# Designing a Nanobody Against Shikimate Kinase, Swap by Swap

The target is shikimate kinase, and the binder is a nanobody.

Target sequence, numbered from 1: MRNLILVGPMGAGKSTIGRLLAKELRLLFKDSDKEIELRCGANIPWIFDKEGEPGFRDREQAMIAELCALDGVVLATGGGAVMREANRQALHQGGRVIYLHASVEQQVGRTARDRNRPLLRTANPEATLRTLLETRDPLYREIADLVVETDERPPRMVVIDILERLQQLPPR

Starting nanobody, numbered straight along the chain rather than by an antibody scheme: QVQLQESGGGLVQPGGSLRLSCAASGSAIRDYVMGWYRQPPGKQREWVATILSDGETFYADSVKGRFAISRDNAKNTVYLQMNDLKPEDTAVYYCNALRGLEQSWGQGTQVTVSS

Backbone model:
């Protein structure tokens, strides 16, 4: 097991859960969206605005490949990272993949004020989140070693659920 | 790195109590996530309890209120106090230590709850 990798929709708690996991395991925490912003010197909405979604996805693919080559990190990924096959392959090879699942209702409540999500700049964010989940859920499940429910659960309980289930996975 | 040895298992009647010990050597456990797991006859190993390095404890629903995990960092030992034992608690009990991405398992101690 080289890394722990968190995938899932926005609002599933990838950063919160990832930071807690990293703390408990004495590992570094990395967030691919944050790393893209640091390298670009711009936030994600700016990148989308200037380069479009394809430009962002190119940057995301390069960053995912780079971060998955590390050892001993907890990596949180953007919700759309799984859309490209190259990314799914890199994530699957990079470590144990944990799909943090959240219902659309939970996603709506948790993302209501998040301005770093260009895909939620629409008249109906709930419909957008539902379409995204329907499209992406099979792709998350394709690479996931574990699927973990986050609805109505304190982050510390999600962390313990992850830790105990990871220990019982067979070796790859 | 860390090596773990469980002890304290045995045969006990329903309603009885046992205290399991997990002695660690090779490394101090103060920074480890420590846990107890069990494998019932013919079943998969299942989680029982976890104690974090800061002392916070967590339990599986099936043992909550009956079992208590604790740690004594000075003795490099983790304990599992098991009260009000039931036949379904019969299993081999394993200690686990986790730090970073590496974990260590003990060899296990048998607990049998039978009249």
């Amino acid at each position: 097991m080289r890394n722990l990798i968190l995938v899932g929709p926005m609002g599933a708690g990838k950063s919160t859960i990832g930071r807690l996991l990293a703390k408990e395991l004495r590992l570094l925490f990395k967030d691919s969206d944050k790393e893209i912003e640091l390298r670009c010197g711009a936030n994600i909405p700016w990148i989308f605005d200037k380069e479009g979604e394809p430009g962002f996805r190119d940057r995301e693919q390069a960053m995912i490949a780079e971060l998955c080559a590390l050892d001993g990190v907890v990596l949180a990924t953007g919700g759309g990272a799984v859309m490209r096959e190259a990314n799914r392959q890199a994530l699957h090879q990079g470590g144990r993949v944990i799909y943090l699942h959240a219902s659309v209702e939970q996603q709506v409540g948790r993302t209501a004020r998040d301005r770093n999500r260009p895909l939620l700049r629409t008249a109906n964010p709930e419909a957008t989140l539902r379409t995204l989940l329907e499209t992406r859920d099979p792709l998350y499940r394709e690479i996931a070693d574990l699927v973990v429910e986050t609805d109505e659960r304190p982050p510390r309980m999600v962390v313990i659920d992850i830790l105990e289930r990871l220990q019982q996975l067979p070796p790859r | 790195q860390v090596q773990l040895q469980e002890s304290g298992g045995g045969l006990v009647q329903p309603g009885g109590s046992l205290r399991l010990s997990c002695a660690a050597s090779g490394s101090a456990i103060r920074d480890y996530v420590m846990g107890w797991y069990r494998q019932p006859p013919g079943k998969q190993r299942e989680w029982v309890a976890t104690i974090l390095s800061d002392g916070e404890t967590f339990y599986a629903d099936s043992v909550k209120g009956r079992f208590a995990i604790s740690r004594d960092n000075a003795k490099n030992t983790v304990y599992l106090q098991m009260n009000d034992l039931k036949p379904e608690d019969t299993a081999v009990y394993y200690c686990n230590a986790l730090r970073g991405l590496e974990q260590s398992w003990g060899q296990g101690t048998q607990v049998t709850v039978s009249s």

Every structure and every effect described here was computed; none was measured in a laboratory.

## Around Glu24 and Arg26

Trial 1 paired L52I in CDR2 with R99K in CDR3. Swap in L52I/R99K and the binder was predicted to end up binding about as well as the parent sequence, here the starting design. Ile52 kept its contact with the target's Glu24 but lost the one with Ile160. Lys99 rested against the target's Arg26, which Arg99 had only brushed. Ser53 gained hydrogen bonds to Glu24, which may have offset the lost contact. Neither swap was kept.

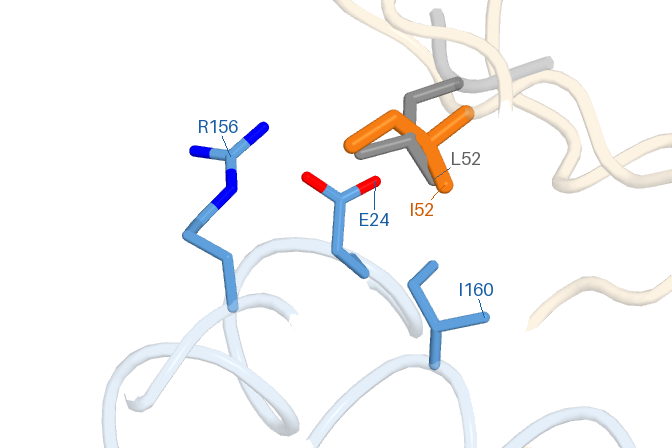
L52I beside the target's Glu24, Arg156 and Ile160, with the old side chain in gray, the new one in orange and the target's residues in blue. These views use one predicted model apiece and draw its polar contacts as dashes; the discussion ignores those that don't recur across predictions.

Trial 2 joined D31L in CDR1 to G100Q in CDR3. Once D31L/G100Q was in the sequence, predicted affinity was higher, and both swaps were carried forward. Asp31 had formed a salt bridge with the target's Arg26; Leu31 kept only a backbone hydrogen bond to it. Gln100 preserved glycine's backbone pairing with the target's Leu25, and its side chain added a hydrogen bond to the backbone of Arg26 and contact with Leu27. Those additions may have outweighed the lost salt bridge.

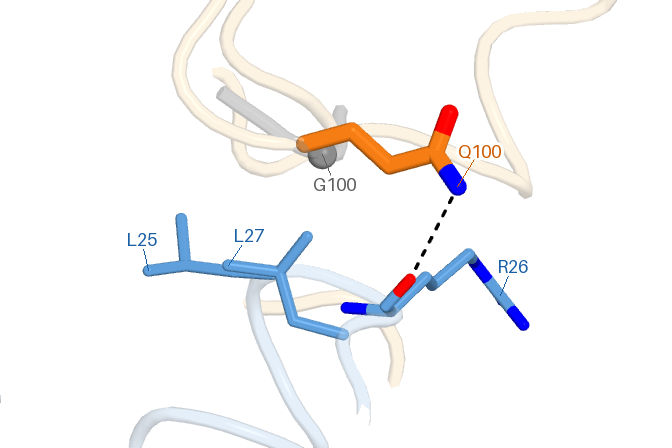
G100Q beside the target's Leu25, Arg26 and Leu27.

Trial 3 made two swaps, T57A in CDR2 and R99L in CDR3. Once T57A/R99L was made, the interaction with the target was predicted to be strengthened, so both joined the parent sequence. Residue 57 had no steady target contact before or after. Arg99 had sat near the target's Arg26, a positive charge facing another, whereas Leu99 packed against it. Relief from that repulsion is a plausible reason, though T57A was not tested separately.

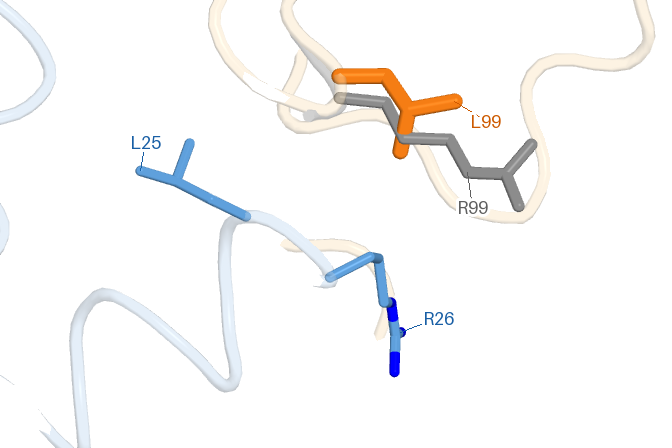
R99L beside the target's Leu25 and Arg26.

Trial 4 combined A57T with Q100G, returning both positions to their starting residues. Swap in A57T/Q100G and the binder was predicted to end up weaker than the parent sequence, which stayed as it was. Thr57 again found no steady contact. Gly100 retained the backbone pairing with the target's Leu25 but gave up Gln100's contacts with Met1, Arg26 and Leu27. Glycine has no side chain to replace them, which may explain the loss.

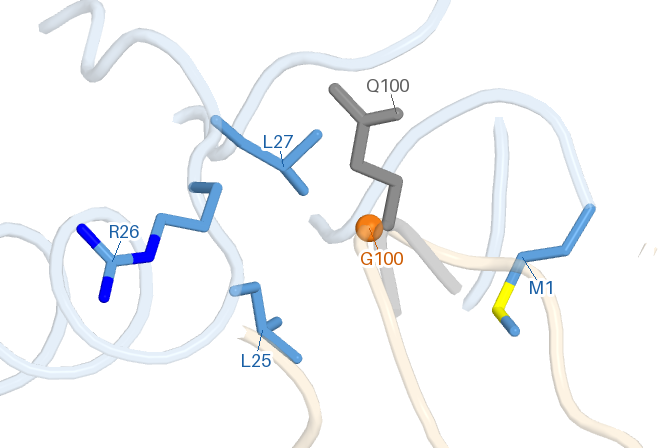
Q100G beside the target's Met1, Leu25, Arg26 and Leu27.

## Phe58, Leu52 and Leu98

Trial 5 changed CDR2 with F58V and CDR3 with L98T. Once F58V/L98T was in the sequence, predicted affinity was far lower, and the parent sequence stood. Phe58 had packed on the target's Met157 and Ile160, and Leu98 on Leu25 and Gln167. The variant could not be placed reliably, so its new contacts are unknown. Valine is smaller than phenylalanine and threonine more polar than leucine; either change could have cost binding.

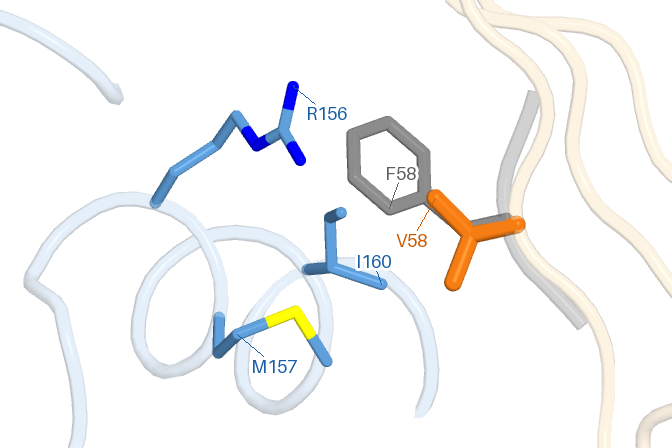
F58V beside the target's Arg156, Met157 and Ile160.

Trial 6 put a charge at two positions, with L52D in CDR2 and L98R in CDR3. Once L52D/L98R was made, the interaction with the target was predicted to be severely undermined, and neither swap was kept. Leu52 had touched the target's Glu24 and Ile160, while Leu98 had rested on Leu25 and Gln167. No dependable placement emerged for the variant. Asp52 would probably bring a second negative charge near Glu24, but the pair leaves the blame undivided.

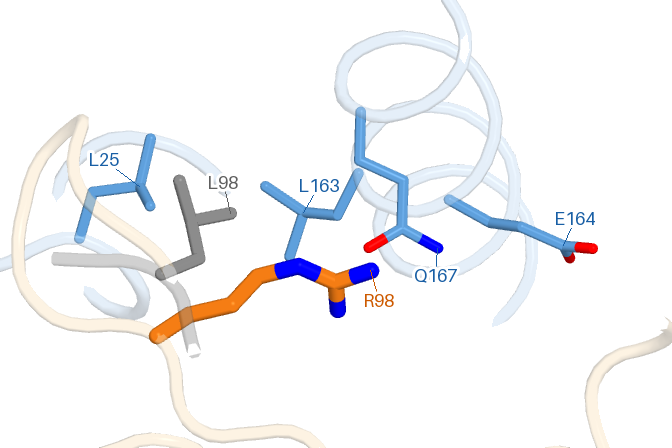
L98R beside the target's Leu25, Leu163, Glu164 and Gln167.

Trial 7 brought together V33L in CDR1 and L52V in CDR2. Swap in V33L/L52V and the binder was predicted to end up weaker, leaving the parent sequence unchanged. Val33 had only grazed the target's Glu24 and Gln167; Leu33 grazed Leu163 and Gln167 instead. Val52 stayed against Glu24 but no longer reached Ile160, perhaps because valine is shorter. Gln100 also lost its packing on Arg26.

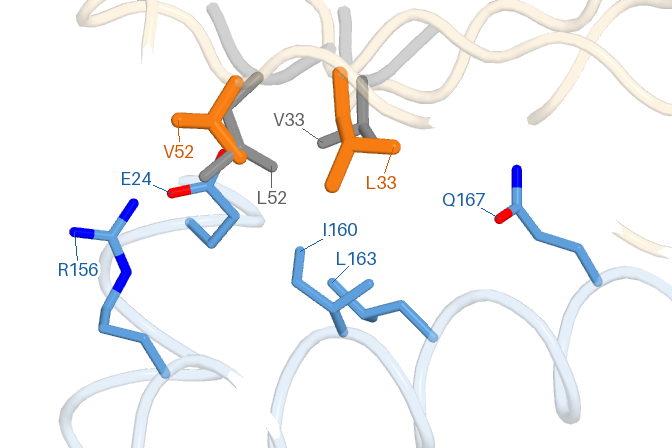
L52V and V33L beside the target's Glu24, Arg156, Ile160, Leu163 and Gln167.

Trial 8 placed F58I in CDR2 and N96W in CDR3. Once F58I/N96W was in the sequence, predicted affinity was far lower, and both were dropped. Phe58 had covered the target's Met157 and Ile160, and Asn96 had made a hydrogen bond to Gln167. Again, the variant had no trustworthy placement. Isoleucine lacks phenylalanine's aromatic ring, and tryptophan is much bulkier than asparagine, so either swap could have disturbed the fit.

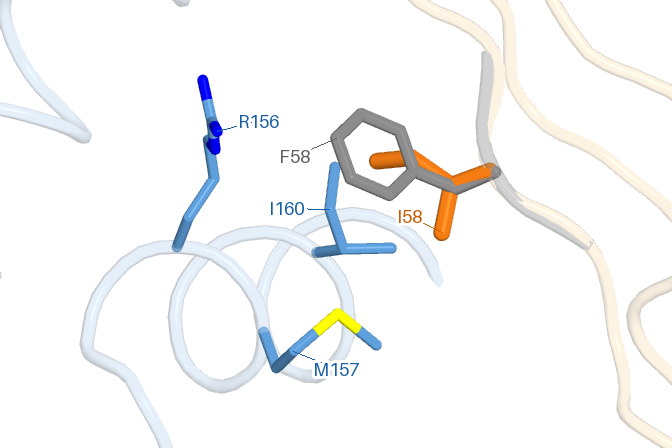
F58I, laid onto the earlier design's pose, beside the target's Arg156, Met157 and Ile160.

Trial 9 returned to L52V, this time with L99Y in CDR3. Once L52V/L99Y was made, the interaction with the target was predicted to be preserved much as in the parent sequence, which was retained. Val52 again held on to Glu24 and lost Ile160. Tyr99 touched the target's Arg26 more lightly than Leu99 had. Since L52V was tolerated here, V33L becomes the likelier source of the loss in trial 7, though L99Y may have compensated.

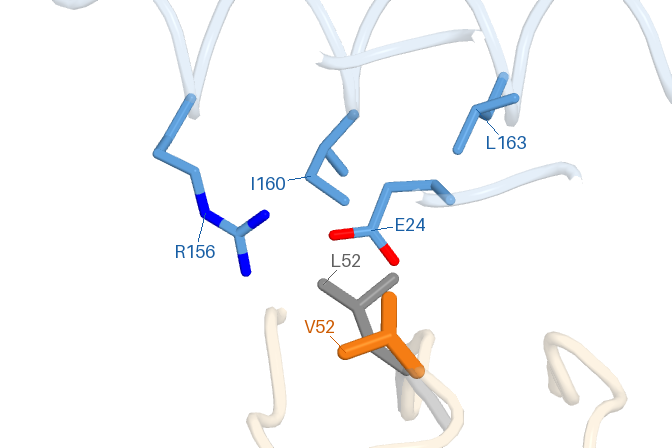
L52V beside the target's Glu24, Arg156, Ile160 and Leu163.

## CDR3 and Gln167

Trial 10 changed two CDR3 neighbors, E102R and Q103S. Swap in E102R/Q103S and the binder was predicted to end up stronger; both were carried forward. Glu102 had just reached the target's Met1, and Arg102 had no steady contact. Gln103 had packed on the target's Gln167 and bonded to its backbone, while Ser103 kept a hydrogen bond to that residue. Tyr37 lost its own hydrogen bond there. The contacts, fewer overall, do not explain the gain.

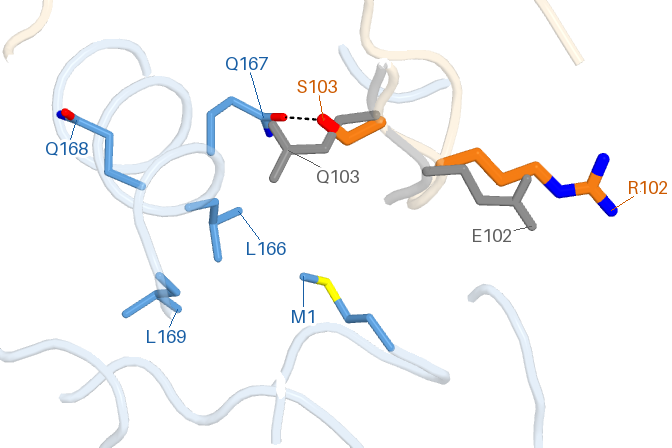
Q103S and E102R beside the target's Met1, Leu166, Gln167, Gln168 and Leu169.

Trial 11 paired L31N in CDR1 with L99M in CDR3. Once L31N/L99M was in the sequence, predicted affinity was about unchanged, and the parent sequence was kept. Leu31 had grazed the target's Arg26; Asn31 packed on it and formed a hydrogen bond. Met99 still lay against Arg26, as Leu99 had. Methionine is also nonpolar and of similar size, which may be why it was accepted.

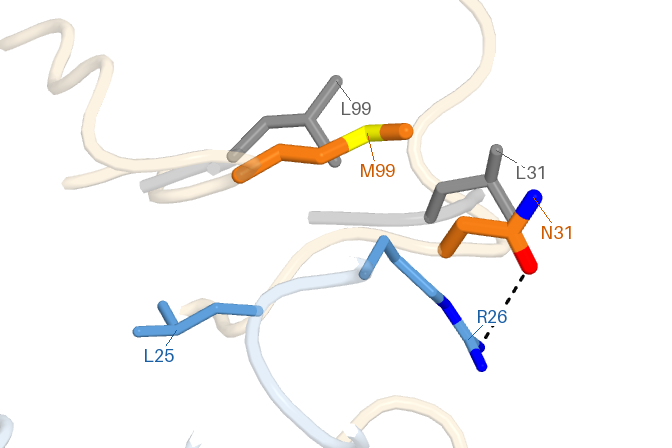
L99M and L31N beside the target's Leu25 and Arg26.

Trial 12 set V33L in CDR1 alongside L98N in CDR3. Once V33L/L98N was made, the interaction with the target was predicted to be badly undermined, and neither was adopted. Leu33 gained packing on the target's Leu163, but Asn98 only skimmed Leu25 and Gln167, where Leu98 had packed. Tyr37 also lost contact with Glu164 and Gln168. A polar side chain probably suits the position 98 contact poorly, although V33L may have contributed.

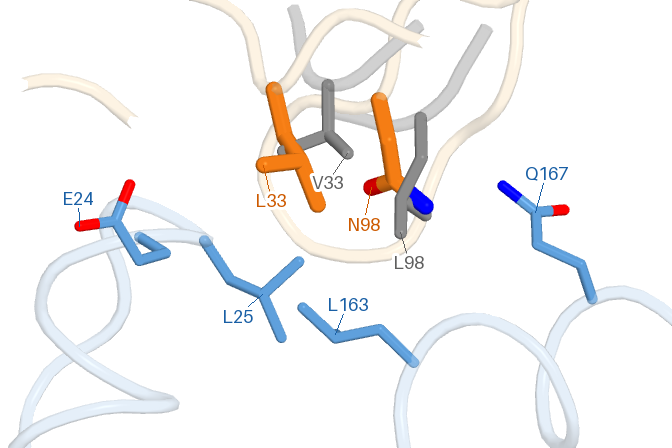
L98N and V33L beside the target's Glu24, Leu25, Leu163 and Gln167.

Trial 13 tested L99I with S103L, both in CDR3. Swap in L99I/S103L and the binder was predicted to end up weaker, so the parent sequence remained. Ile99 made only light contact with the target's Leu25 and Arg26. Leu103 packed on Gln167 but, being nonpolar, could not keep serine's hydrogen bond. Tyr37 gained hydrogen bonds to Glu164 and Gln167, evidently without making up the difference.

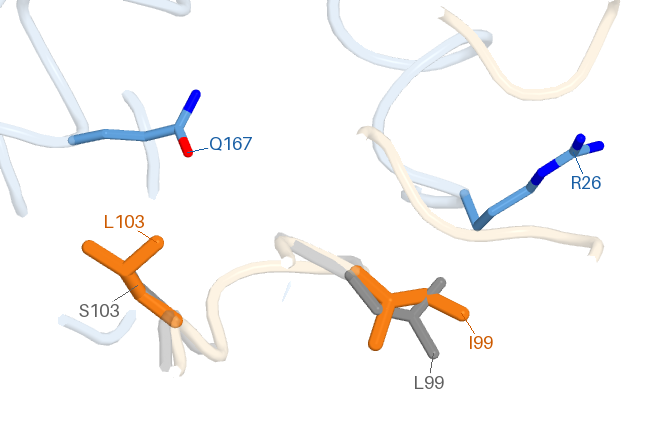
L99I and S103L beside the target's Arg26 and Gln167.

## CDR1 and its neighbors

Trial 14 introduced L31W in CDR1 and L52H in CDR2. Once L31W/L52H was in the sequence, predicted affinity was far lower, and both were discarded. Leu31 had barely met the target's Arg26, while Leu52 had packed on Glu24 and Ile160. The variant's placement was too uncertain to read. Histidine is more polar than leucine and may fit poorly against Ile160, but the bulk of Trp31 could also be at fault.

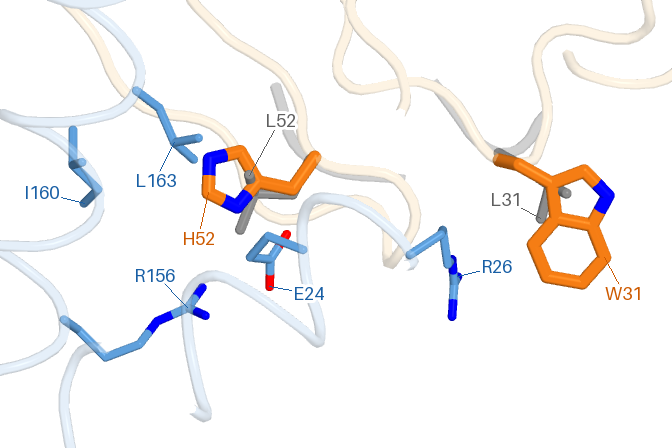
L52H and L31W beside the target's Glu24, Arg26, Arg156, Ile160 and Leu163.

Trial 15 altered CDR3 with L98M and S103G. Once L98M/S103G was made, the interaction with the target was predicted to be preserved at about the parent sequence's level, and the parent was kept. Met98 stayed on the target's Leu25 and Gln167 and added Leu163. Gly103 lost serine's hydrogen bond to Gln167. Methionine's nonpolar contacts may have balanced that loss.

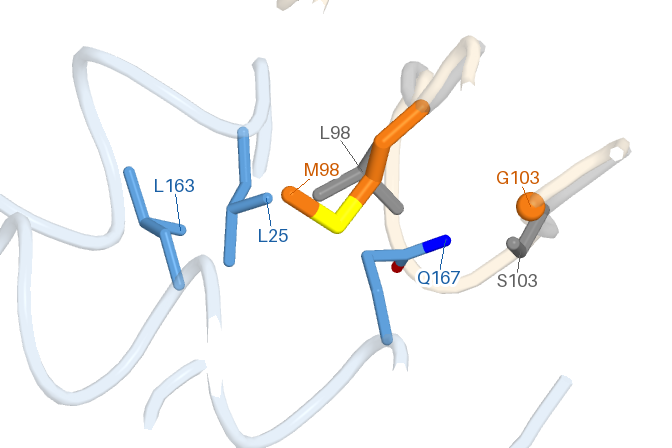
L98M and S103G beside the target's Leu25, Leu163 and Gln167.

Trial 16 matched L31Y in CDR1 with Q100G in CDR3. Swap in L31Y/Q100G and the binder was predicted to end up binding about as well as the parent sequence, which did not change. Tyr31 packed on the target's Arg26, where Leu31 had made only light contact. Gly100 kept the backbone pairing with Leu25 but lost Gln100's contact with Leu27. The larger Tyr31 may have compensated.

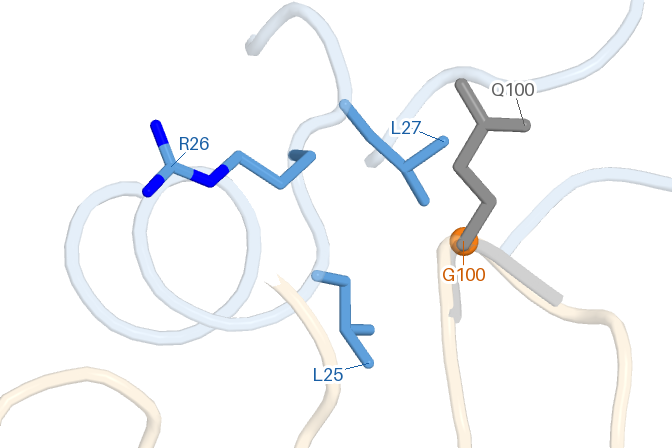
Q100G beside the target's Leu25, Arg26 and Leu27.

Trial 17 changed CDR1 twice, with L31I and V33E. Once L31I/V33E was in the sequence, predicted affinity was far lower, and neither swap was kept. Leu31 and Val33 had each made only slight contact, with the target's Arg26 and Glu24 respectively. The variant had no reliable placement. Glu33 would probably put a negative charge near Glu24's own, a likelier problem than exchanging one nonpolar residue for another at position 31.

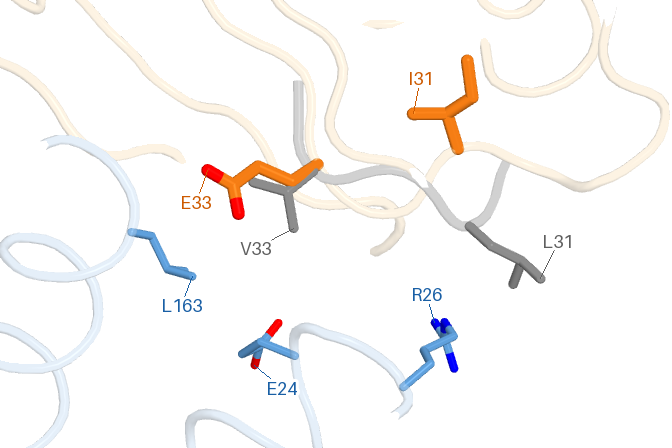
V33E and L31I, laid onto the earlier design's pose, beside the target's Glu24, Arg26 and Leu163.

Trial 18 combined Q100Y with S103Q in CDR3. Once Q100Y/S103Q was made, the interaction with the target was predicted to be undermined, and the parent sequence stood. Tyr100 kept the backbone pairing with the target's Leu25 and packed on Arg26 and Leu27. Gln103 regained its packing on Gln167 and a hydrogen bond to that residue's backbone. Tyr37 lost Glu164 but gained a hydrogen bond to Gln167. These contacts do not account for the weaker prediction.

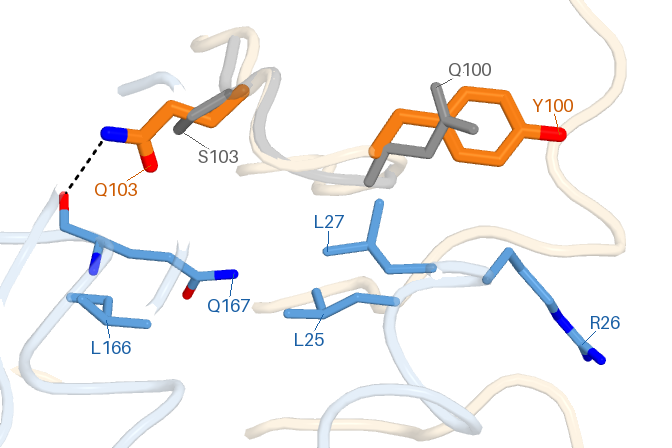
Q100Y and S103Q beside the target's Leu25, Arg26, Leu27, Leu166 and Gln167.

## The best sequence and what this target wants

The best design was the parent sequence left by trial 10. It carries D31L, T57A, R99L, G100Q, E102R and Q103S, and its predicted affinity is far higher than the starting design's.

Final nanobody sequence: QVQLQESGGGLVQPGGSLRLSCAASGSAIRLYVMGWYRQPPGKQREWVATILSDGEAFYADSVKGRFAISRDNAKNTVYLQMNDLKPEDTAVYYCNALLQLRSSWGQGTQVTVSS

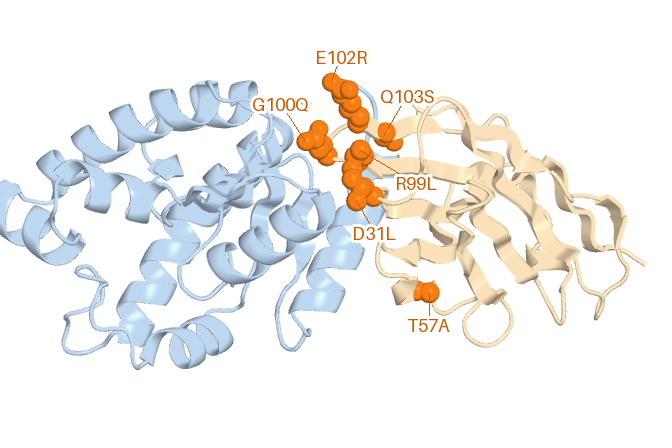
The whole final complex, with the target in pale blue, the binder in pale orange and the side chains that differ from the start as orange spheres.

The predictions favor a nonpolar core. At position 98, leucine served well against the target's Leu25 and Gln167, and methionine held level; threonine, arginine and asparagine all appeared in pairs that fell sharply. At position 52, leucine, isoleucine and valine look usable beside Glu24 and Ile160, while aspartate and histidine came with large losses. Phe58 is best kept on Met157 and Ile160: valine and isoleucine both accompanied steep drops, though never alone. Val33 is also best left in place, since leucine and glutamate appeared only in losing pairs.

Near the target's Arg26, an uncharged residue at position 99 seems preferable to arginine. Leucine, methionine and tyrosine all appeared in designs that held up, while isoleucine came with a loss. Position 31 looks more forgiving: leucine, asparagine and tyrosine were all compatible with good predictions, so the original salt bridge was not essential. At position 100, glutamine is the safest choice; glycine gave mixed results, and tyrosine came with a loss.

Toward Gln167, a small residue at position 103 is favored. Serine was best and glycine held level, while leucine and glutamine accompanied losses. Asn96 is worth keeping, as its only replacement, tryptophan, came in a failed pair. Arg102 belongs to the best design, but its contribution is unexplained.

Tyr37, Trp47 and Glu56 were never varied. Their modelled contacts, including Glu56's salt bridge with the target's Arg156, are reasons to keep them, not proof that they are needed.